# Fitting a helical minibinder to a flatfish TNF receptor family protein

A binder at this site has to cover exposed hydrophobic side chains while accommodating the charges and backbone groups scattered among them, mostly on loops and short strands. Burying a greasy surface is favorable, but stripping water from a polar group is costly unless a new partner takes its place. The target is a tumor necrosis factor receptor superfamily member 14-like protein from the flatfish family Pleuronectidae, and the binder has 65 residues and two helices.

Target sequence: MNLRSKHLEAASLLIVLVKVFRVNMWTCHPTEYQMGNECCPLCPSGTHVKTHCTEFRSTSCMPCVNDTYMNLPTGLNKCFPCTTCGSDSGLKTNTLCTAATDSVCEPLQGFYCIDRIGNHCAAAKKQCQPGQYIKHRRTPLTDALTAVTEHFLMGRLRLVDHTHNVNHKTFS

Starting binder: MDQAEELLEELGQTERFIRQARRQIARARRSGREPSDETVRYLASLLRFYRGLQRELAEVLEEAA

Backbone model:
């Protein structure tokens, strides 16, 4: 039996257990985020953290600037880049990006949406013209693209071990 | 502060928010509700942002090598 291999397995398990234990013991108010040993107030939507809180001062916030946004209260020190609605991807802008809201895309004329979240179209594909015929009885490219995008956007990655709703019990 | 250390701290914080958003989605589905469009788009933005940070870190580490 390899003594070094046993130590590496034990150390890895210990690191994971310590991280799980610390998370379970630490709960901040829903309007706060964890920063080291502190619970810091979140910055409001449309802003990002400039300096995290300390024992002696509260969170300092700054507005999102040029082509960035933050749509929820945040503990991040940067805003997200605004989504661009690329015409080469079959999209156009429905609603412009603001500091507090991302842009909303819609399909161009002659395109249909293949990945939709609410009013936002994340991907579009050109419609077939009437009378066009595809010898293949199914459209495996469209199905494959939709499946991959749906898994990604809904957070169903294989690395998260999504087999059922069981993985989402980490909150308890 | 070293640029790589700053990126690692940002990755860790972003990962915490990703976990929170995933828990919100899981809670909605357990209750038979659909997650809000706002939460789904937020998670998508977090994941995109996280990947951007990973690319920046990889670039910094390659330059240091």
């Amino acid at each position: 039996m390899n003594l070094r291999s046993k130590h590496l397995e034990a150390a890895s398990l210990l690191i994971v257990l310590v991280k799980v234990f610390r998370v379970n013991m630490w709960t901040c108010h829903p309007t706060e985020y964890q920063m080291g040993n502190e619970c810091c107030p979140l910055c409001p939507s449309g802003t990002h953290v400039k300096t995290h809180c300390t024992e002696f001062r509260s969170t300092s916030c700054m507005p999102c600037v040029n082509d960035t946004y933050m749509n929820l209260p945040t503990g991040l020190n940067k805003c997200f880049p605004c989504t661009t609605c690329g015409s080469d991807s079959g999209l156009k802008t429905n609603t412009l990006c603001t500091a507090a809201t991302d842009s909303v895309c819609e399909p161009l004329q002659g395109f249909y949406c293949i990945d939709r979240i609410g009013n936002h179209c994340a991907a579009a594909k050109k419609q077939c013209q009437p009378g066009q015929y595809i010898k293949h009885r199914r459209t495996p490219l469209t199905d494959a693209l939709t499946a991959v995008t749906e898994h990604f956007l809904m957070g169903r990655l294989r690395l998260v071990d999504h087999t059922h709703n069981v993985n989402h019990k980490t909150f308890s | 502060m070293d640029q790589a250390e700053e990126l690692l701290e940002e990755l860790g914080q972003t990962e915490r928010f990703i976990r929170q958003a995933r828990r919100q989605i899981a809670r909605a589905r357990r209750s038979g509700r659909e997650p809000s469009d706002e939460t789904v788009r937020y998670l998508a933005s977090l994941l995109r942002f996280y990947r951007g940070l990973q690319r920046e870190l990889a670039e910094v580490l390659e330059e240091a090598a």

All structures and outcomes here are computed, not measured. Every substitution is in the binder, and each variant is compared with the current lead, initially the starting design.

## Phenylalanine in place of Arg23

Arg23, on helix 1, has no steady contact with the target. Making it aromatic leaves the modelled interface about as good as before. The ring finds no partner either, and the starting design remains the current lead.

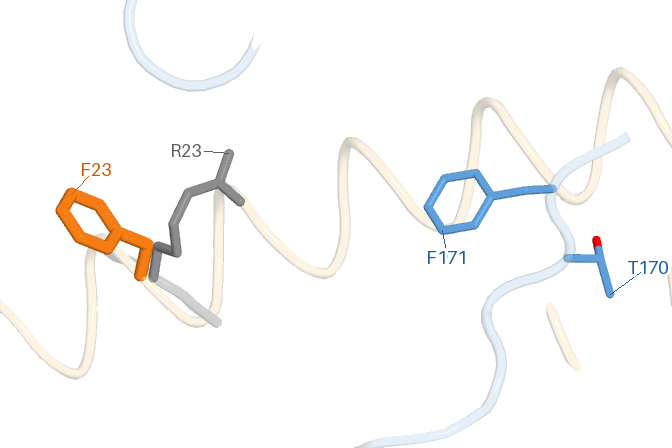
Phenylalanine in place of Arg23 near target Thr170 and Phe171, with the old side chain gray, the new one orange and target residues blue. Only one of the repeated predictions is pictured each time, with dashes for its possible hydrogen bonds; some don't hold up in repeat predictions, and the text doesn't count them.

## Leucine in place of Gln13

Gln13, on helix 1, hydrogen-bonds to the backbone of target Gln34. With leucine, the modelled interface improves, and this variant becomes the current lead.

Leucine rests against target Tyr33, while binder Arg16 takes over the backbone bond, so the design probably gains hydrophobic contact without abandoning a polar partner. The binder also resettles: its Glu56 replaces Glu10 in a salt bridge to target Lys78, and Glu10 bonds to target His52.

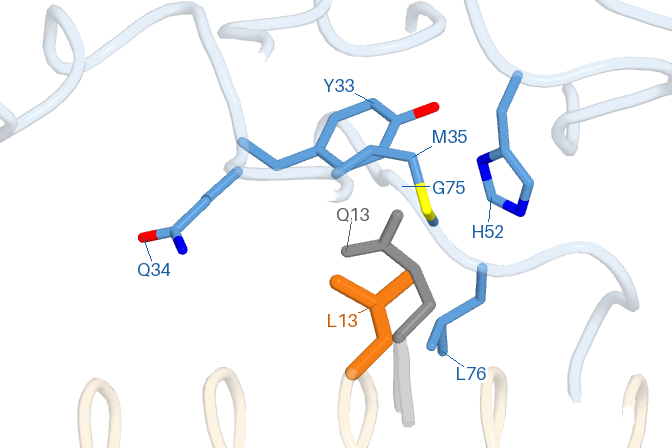
Leucine in place of Gln13, with target Tyr33, Gln34 and Met35.

## Phenylalanine in place of Tyr50

Tyr50, on helix 2, makes no consistent target contact. Removing its hydroxyl is about neutral in silico and is not kept. Phenylalanine is equally unengaged.

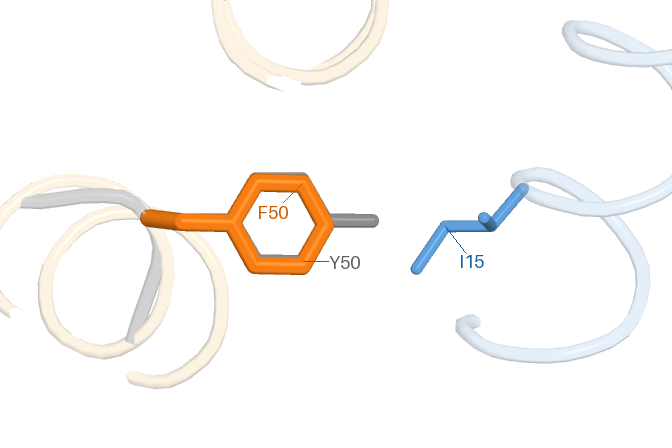
Phenylalanine in place of Tyr50 near target Ile15, with the old binder laid onto the new pose.

## Isoleucine in place of Arg16, histidine in place of Tyr42

Arg16 holds the backbone of target Gln34, and Tyr42, on helix 2, lies against target Leu72 and Phe80. The pair underperforms in silico and is dropped.

Histidine keeps both hydrophobic neighbors and adds a hydrogen bond to target Asn71, but isoleucine loses contact. The missing backbone bond or the smaller, more polar ring could be responsible.

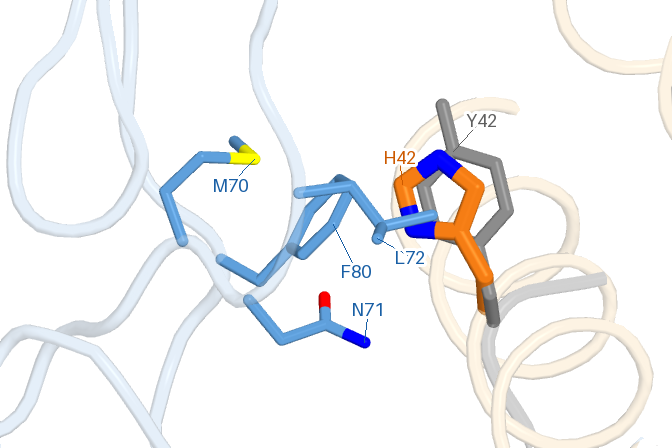
Histidine in place of Tyr42, with target Asn71, Leu72 and Phe80.

## Tyrosine in place of Leu46

Leu46, on helix 2, contacts target Phe80. Tyrosine is predicted to destabilize the complex severely and is discarded.

The ring reaches target Leu76 as well, yet binder Phe17 loses target Tyr33 and binder Tyr42 loses target Phe80. The extra bulk seems to lever its neighbors off the surface.

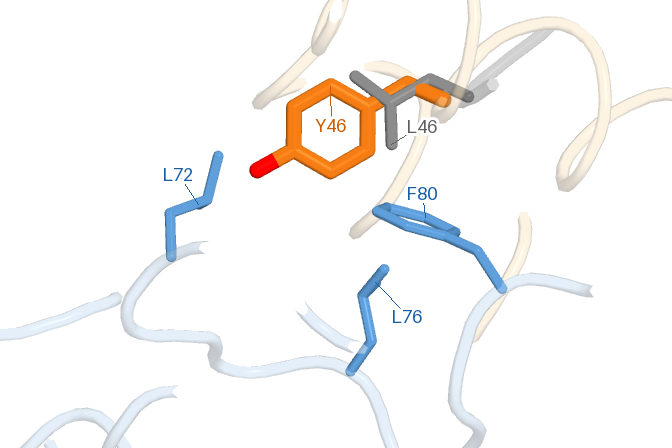
Tyrosine in place of Leu46, with target Leu72, Leu76 and Phe80.

## Isoleucine in place of Thr14, serine in place of Arg16

On helix 1, Thr14 grazes target Leu76 and Arg16 bonds to the target's Gln34 backbone. The modelled interface deteriorates, so the current lead stands.

Isoleucine sits more firmly on target Leu76, but serine is apparently too short to keep the backbone bond. Binder Leu13 and Phe49 also lose target Tyr33 and Leu76, respectively. Neither substitution can be blamed alone.

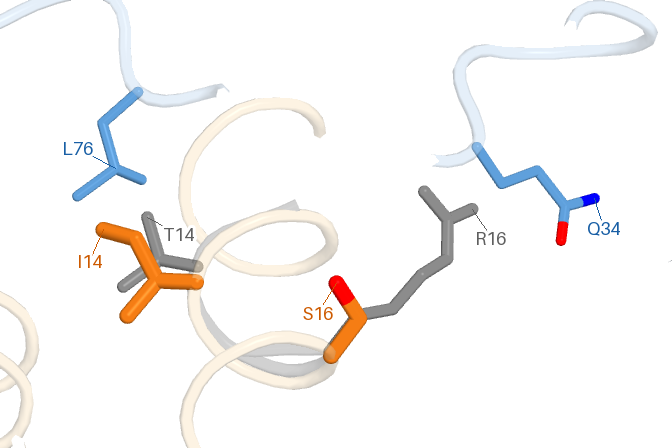
Isoleucine in place of Thr14 and serine in place of Arg16, with target Gln34 and Leu76.

## Asparagine in place of Asp37

Asp37, early in helix 2, touches target Ile117 and Gly118. The amide makes little difference in silico and is not retained. It keeps only the glycine contact, and binder Phe17 slips off target Tyr33. The charge appears dispensable, having had no salt-bridge partner.

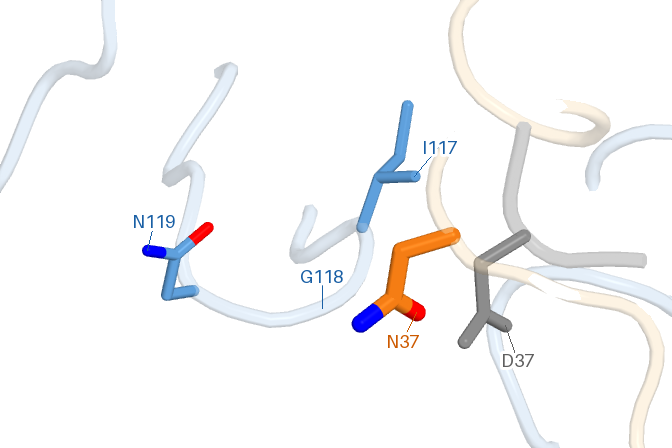
Asparagine in place of Asp37, with target Ile117, Gly118 and Asn119.

## Glutamine in place of Arg41

Arg41, on helix 2, forms a salt bridge with target Asp102, bonds to the target's Ser103 backbone and lies along its Ile117 and His120. Glutamine underperforms in silico and is set aside.

The shorter side chain reaches only target Ile117, touching it and bonding to its backbone. That is probably too little compensation for arginine's network.

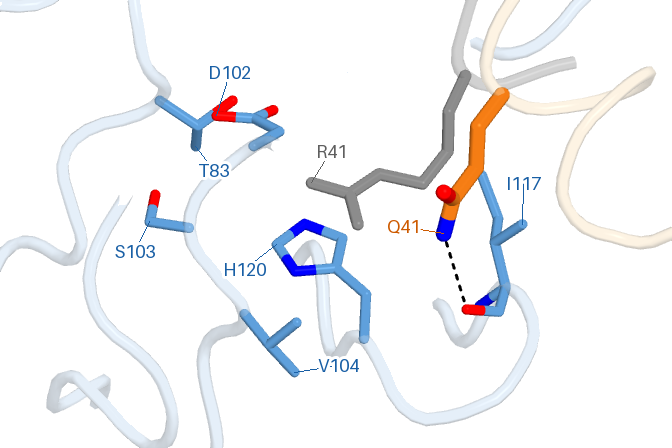
Glutamine in place of Arg41, with target Asp102, Ser103, Ile117 and His120.

## Glutamine in place of Glu15, lysine in place of Arg19

On helix 1, Glu15 brushes target Arg156 and Arg19 has no regular partner. The modelled interface is essentially unchanged, as is the current lead. Neither replacement engages the target, suggesting that both positions are peripheral.

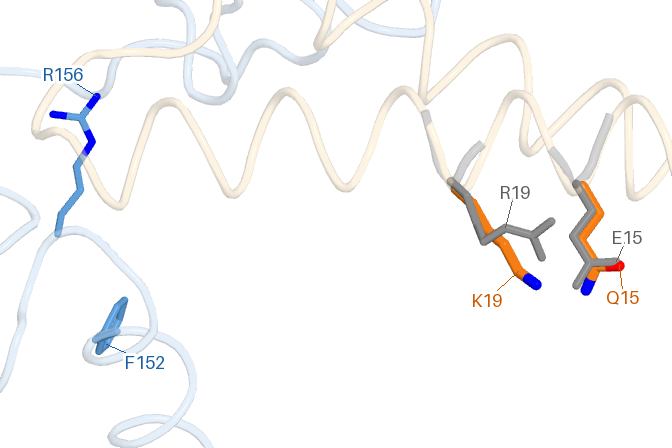
Glutamine in place of Glu15 and lysine in place of Arg19, with target Phe152 and Arg156.

## Leucine in place of Phe17, valine in place of Ser45

Phe17, on helix 1, spans target Tyr33, Leu42, Gly75 and Leu76. Ser45, on helix 2, bonds to target Tyr69 and touches target Phe80. The modelled interface deteriorates sharply, and the pair is dropped.

Leucine retains only target Gly75 and Leu76, valine keeps only target Phe80, and polar contacts reshuffle elsewhere. Lost aromatic coverage is a plausible cause, though branched valine may also fit poorly.

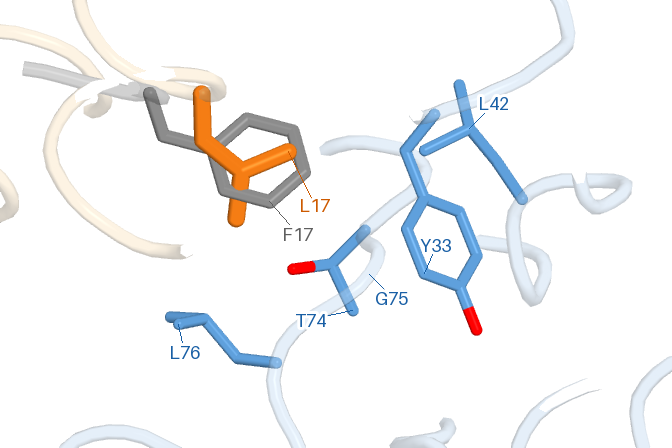
Leucine in place of Phe17, with target Tyr33, Leu42, Gly75 and Leu76.

## Phenylalanine in place of Leu47

Leu47, on helix 2, does not reliably reach the target. Phenylalanine performs about equally in silico and is not adopted. It meets target Phe152, and binder Glu38 gains a bond to target Asn71, but these additions seem to contribute little.

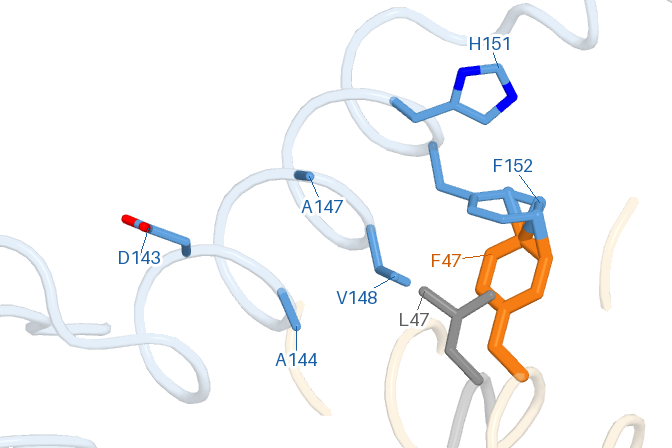
Phenylalanine in place of Leu47, with target Val148, His151 and Phe152.

## Phenylalanine in place of Leu46

Leu46 rests on target Phe80, and this replacement is an aromatic without a hydroxyl. The variant underperforms by a wide margin in silico, so leucine stays.

The ring adds target Leu72 and Leu76, but binder Phe17 again loses target Tyr33, and binder Arg16 loses its backbone bond. Since tyrosine fares similarly, ring size is the likely problem.

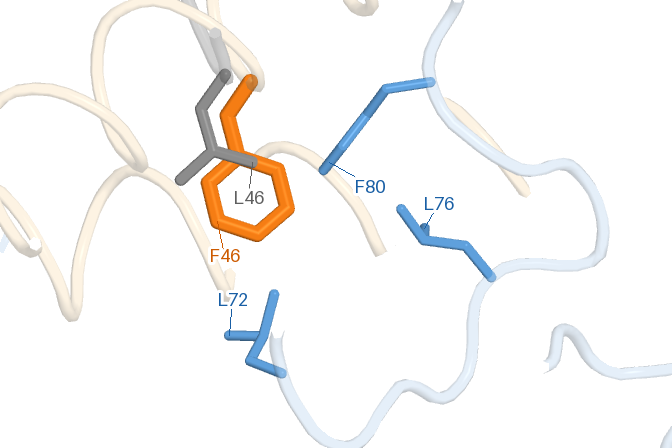
Phenylalanine in place of Leu46, with target Leu72, Leu76 and Phe80.

## Methionine in place of Leu13, alanine in place of Ser45

Leu13 touches target Tyr33, while Ser45 contacts target Tyr69 and Phe80. Together, the substitutions leave the modelled interface roughly level and are not carried forward.

Methionine extends to target Leu76, which binder Phe49 now loses, and alanine gives up the bond to target Tyr69. The effects could be small or opposing.

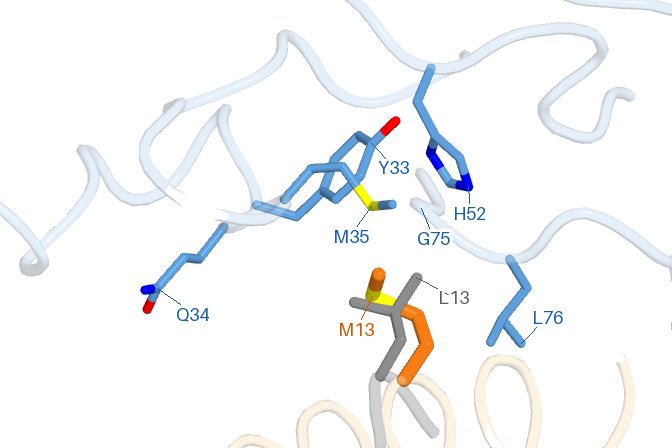
Methionine in place of Leu13, with target Tyr33, Gly75 and Leu76.

## Alanine in place of Ser45

Here only Ser45 changes, the residue that bonds to target Tyr69 beside target Phe80. Alanine is predicted to stabilize the complex and joins the current lead.

It keeps only the contact with target Phe80. A small nonpolar group probably suits that ring better than a hydroxyl whose hydrogen bond may not repay its loss of water. By inference, methionine offsets this benefit in the preceding variant.

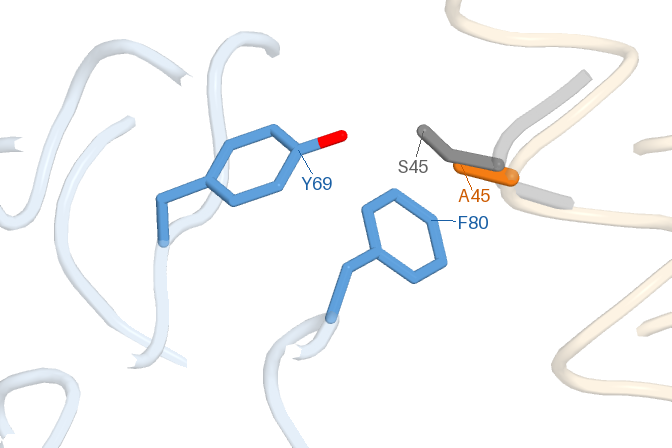
Alanine in place of Ser45, with target Tyr69 and Phe80.

## Glutamine in place of Arg16, tyrosine in place of Phe49

Arg16 bonds to the target's Gln34 backbone, and Phe49, on helix 2, covers target Leu76, Lys78 and Phe80. This variant outperforms the current lead in silico and replaces it.

Glutamine, unlike isoleucine or serine, preserves the backbone bond, and it also nestles against target Gln34. Tyrosine keeps the ring's contacts. Binder Glu10 leaves target His52, touches target Leu76 and bonds to both the backbone and side chain of target Asn77. Better seating of helix 1 may explain the gain, but neither substitution can claim it alone.

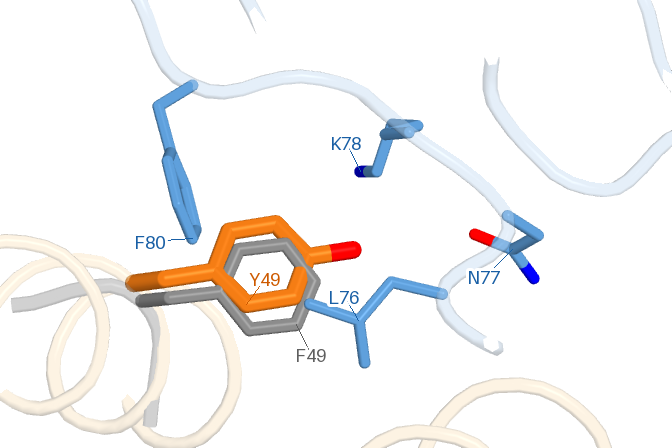
Tyrosine in place of Phe49, with target Leu76, Asn77, Lys78 and Phe80.

## Isoleucine in place of Glu38, leucine in place of Arg41

On helix 2, Glu38 skims target Asn71 and Leu72, while Arg41 engages target Asp102, Ser103, Ile117 and His120. Predicted stability is about the same, and the current lead is retained.

Isoleucine settles on target Leu72, and leucine touches only target Ile117. Hydrophobic contact may make up for the lost polar network, so the salt bridge appears replaceable in this combination.

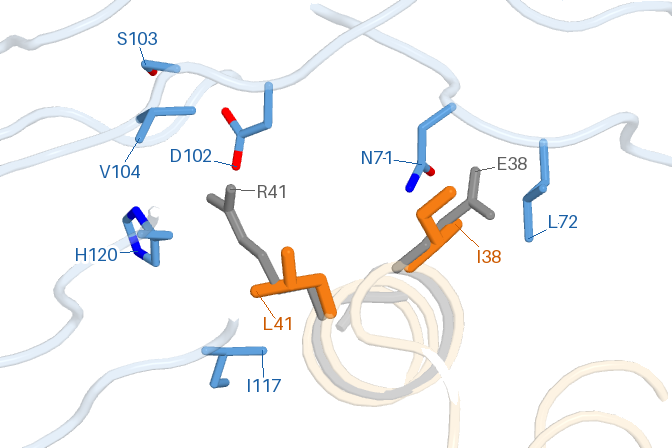
Isoleucine in place of Glu38 and leucine in place of Arg41, with target Leu72, Asp102 and Ile117.

## Isoleucine in place of Thr14, tryptophan in place of Glu56

Thr14 lightly touches target Leu76, and Glu56, on helix 2, pairs with target Lys78. The substitutions are predicted to destabilize the complex greatly and are discarded.

Isoleucine makes only glancing contact, tryptophan finds no steady partner, and binder Glu10 loses target Leu76 and Asn77. The broken salt bridge may matter, but isoleucine at 14 has now appeared in two underperforming variants and could share responsibility.

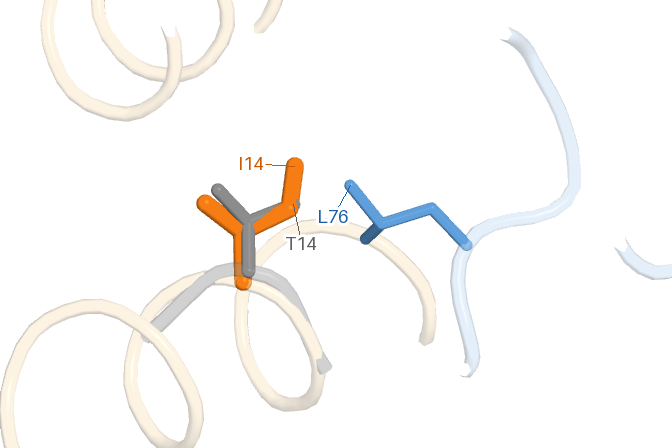
Isoleucine in place of Thr14, with target Leu76.

## Histidine in place of Glu10

Glu10, on helix 1, touches target Leu76 and bonds to the backbone and side chain of target Asn77. With histidine the modelled interface deteriorates, so glutamate stays.

The ring still bonds to the asparagine side chain but loses the other contacts, and binder Glu56 parts from target Lys78. A flexible carboxylate probably fits this loop better.

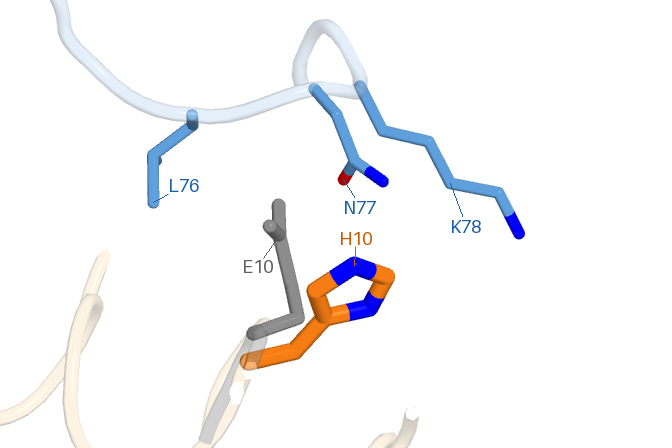
Histidine in place of Glu10, with target Leu76, Asn77 and Lys78.

## The final design

The best design carries leucine in place of Gln13, glutamine in place of Arg16, alanine in place of Ser45 and tyrosine in place of Phe49. It far outperforms the start in silico, and its interface is predicted with confidence.

Final binder: MDQAEELLEELGLTEQFIRQARRQIARARRSGREPSDETVRYLAALLRYYRGLQRELAEVLEEAA

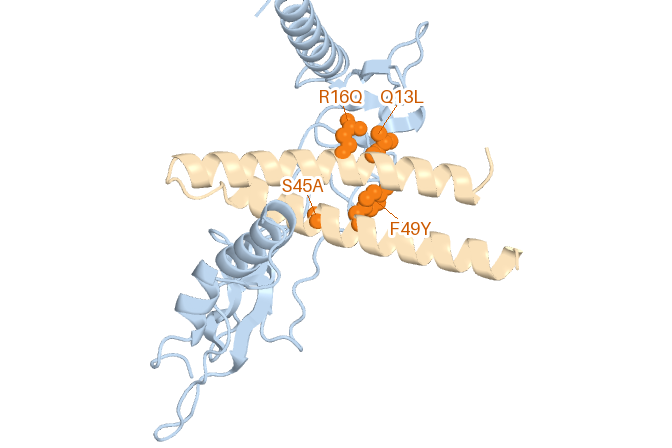
The final complex, with the target pale blue, the binder pale orange and side chains that differ from the start as orange spheres.

## What this target wants from a binder

The predictions favor closely fitted hydrophobic side chains at the center. Binder Leu13 and Phe17 cover target Tyr33, with the phenylalanine extending to target Leu76. Binder Tyr42, Ala45, Leu46 and Tyr49 surround target Phe80, a patch that appears to suit aromatics at 42 and 49, a tiny nonpolar residue at 45 and an aliphatic one at 46.

Around this center, they favor polar groups that reach definite partners: binder Glu10 to target Asn77, binder Gln16 to the target's Gln34 backbone, and probably binder Glu56 to target Lys78. Binder Arg41 suits target Asp102, although leucine is tolerated there alongside isoleucine at 38.

They disfavor aromatics at binder position 46, histidine at 10 and glutamine at 41. Paired substitutions also suggest caution about shrinking Phe17, placing isoleucine at 14 or losing the hydrogen bond from 16. The substitutions at 15, 19, 23, 37, 47 and 50 offer little. The pose shifts in every variant, so a new contact has to be weighed against those it displaces elsewhere.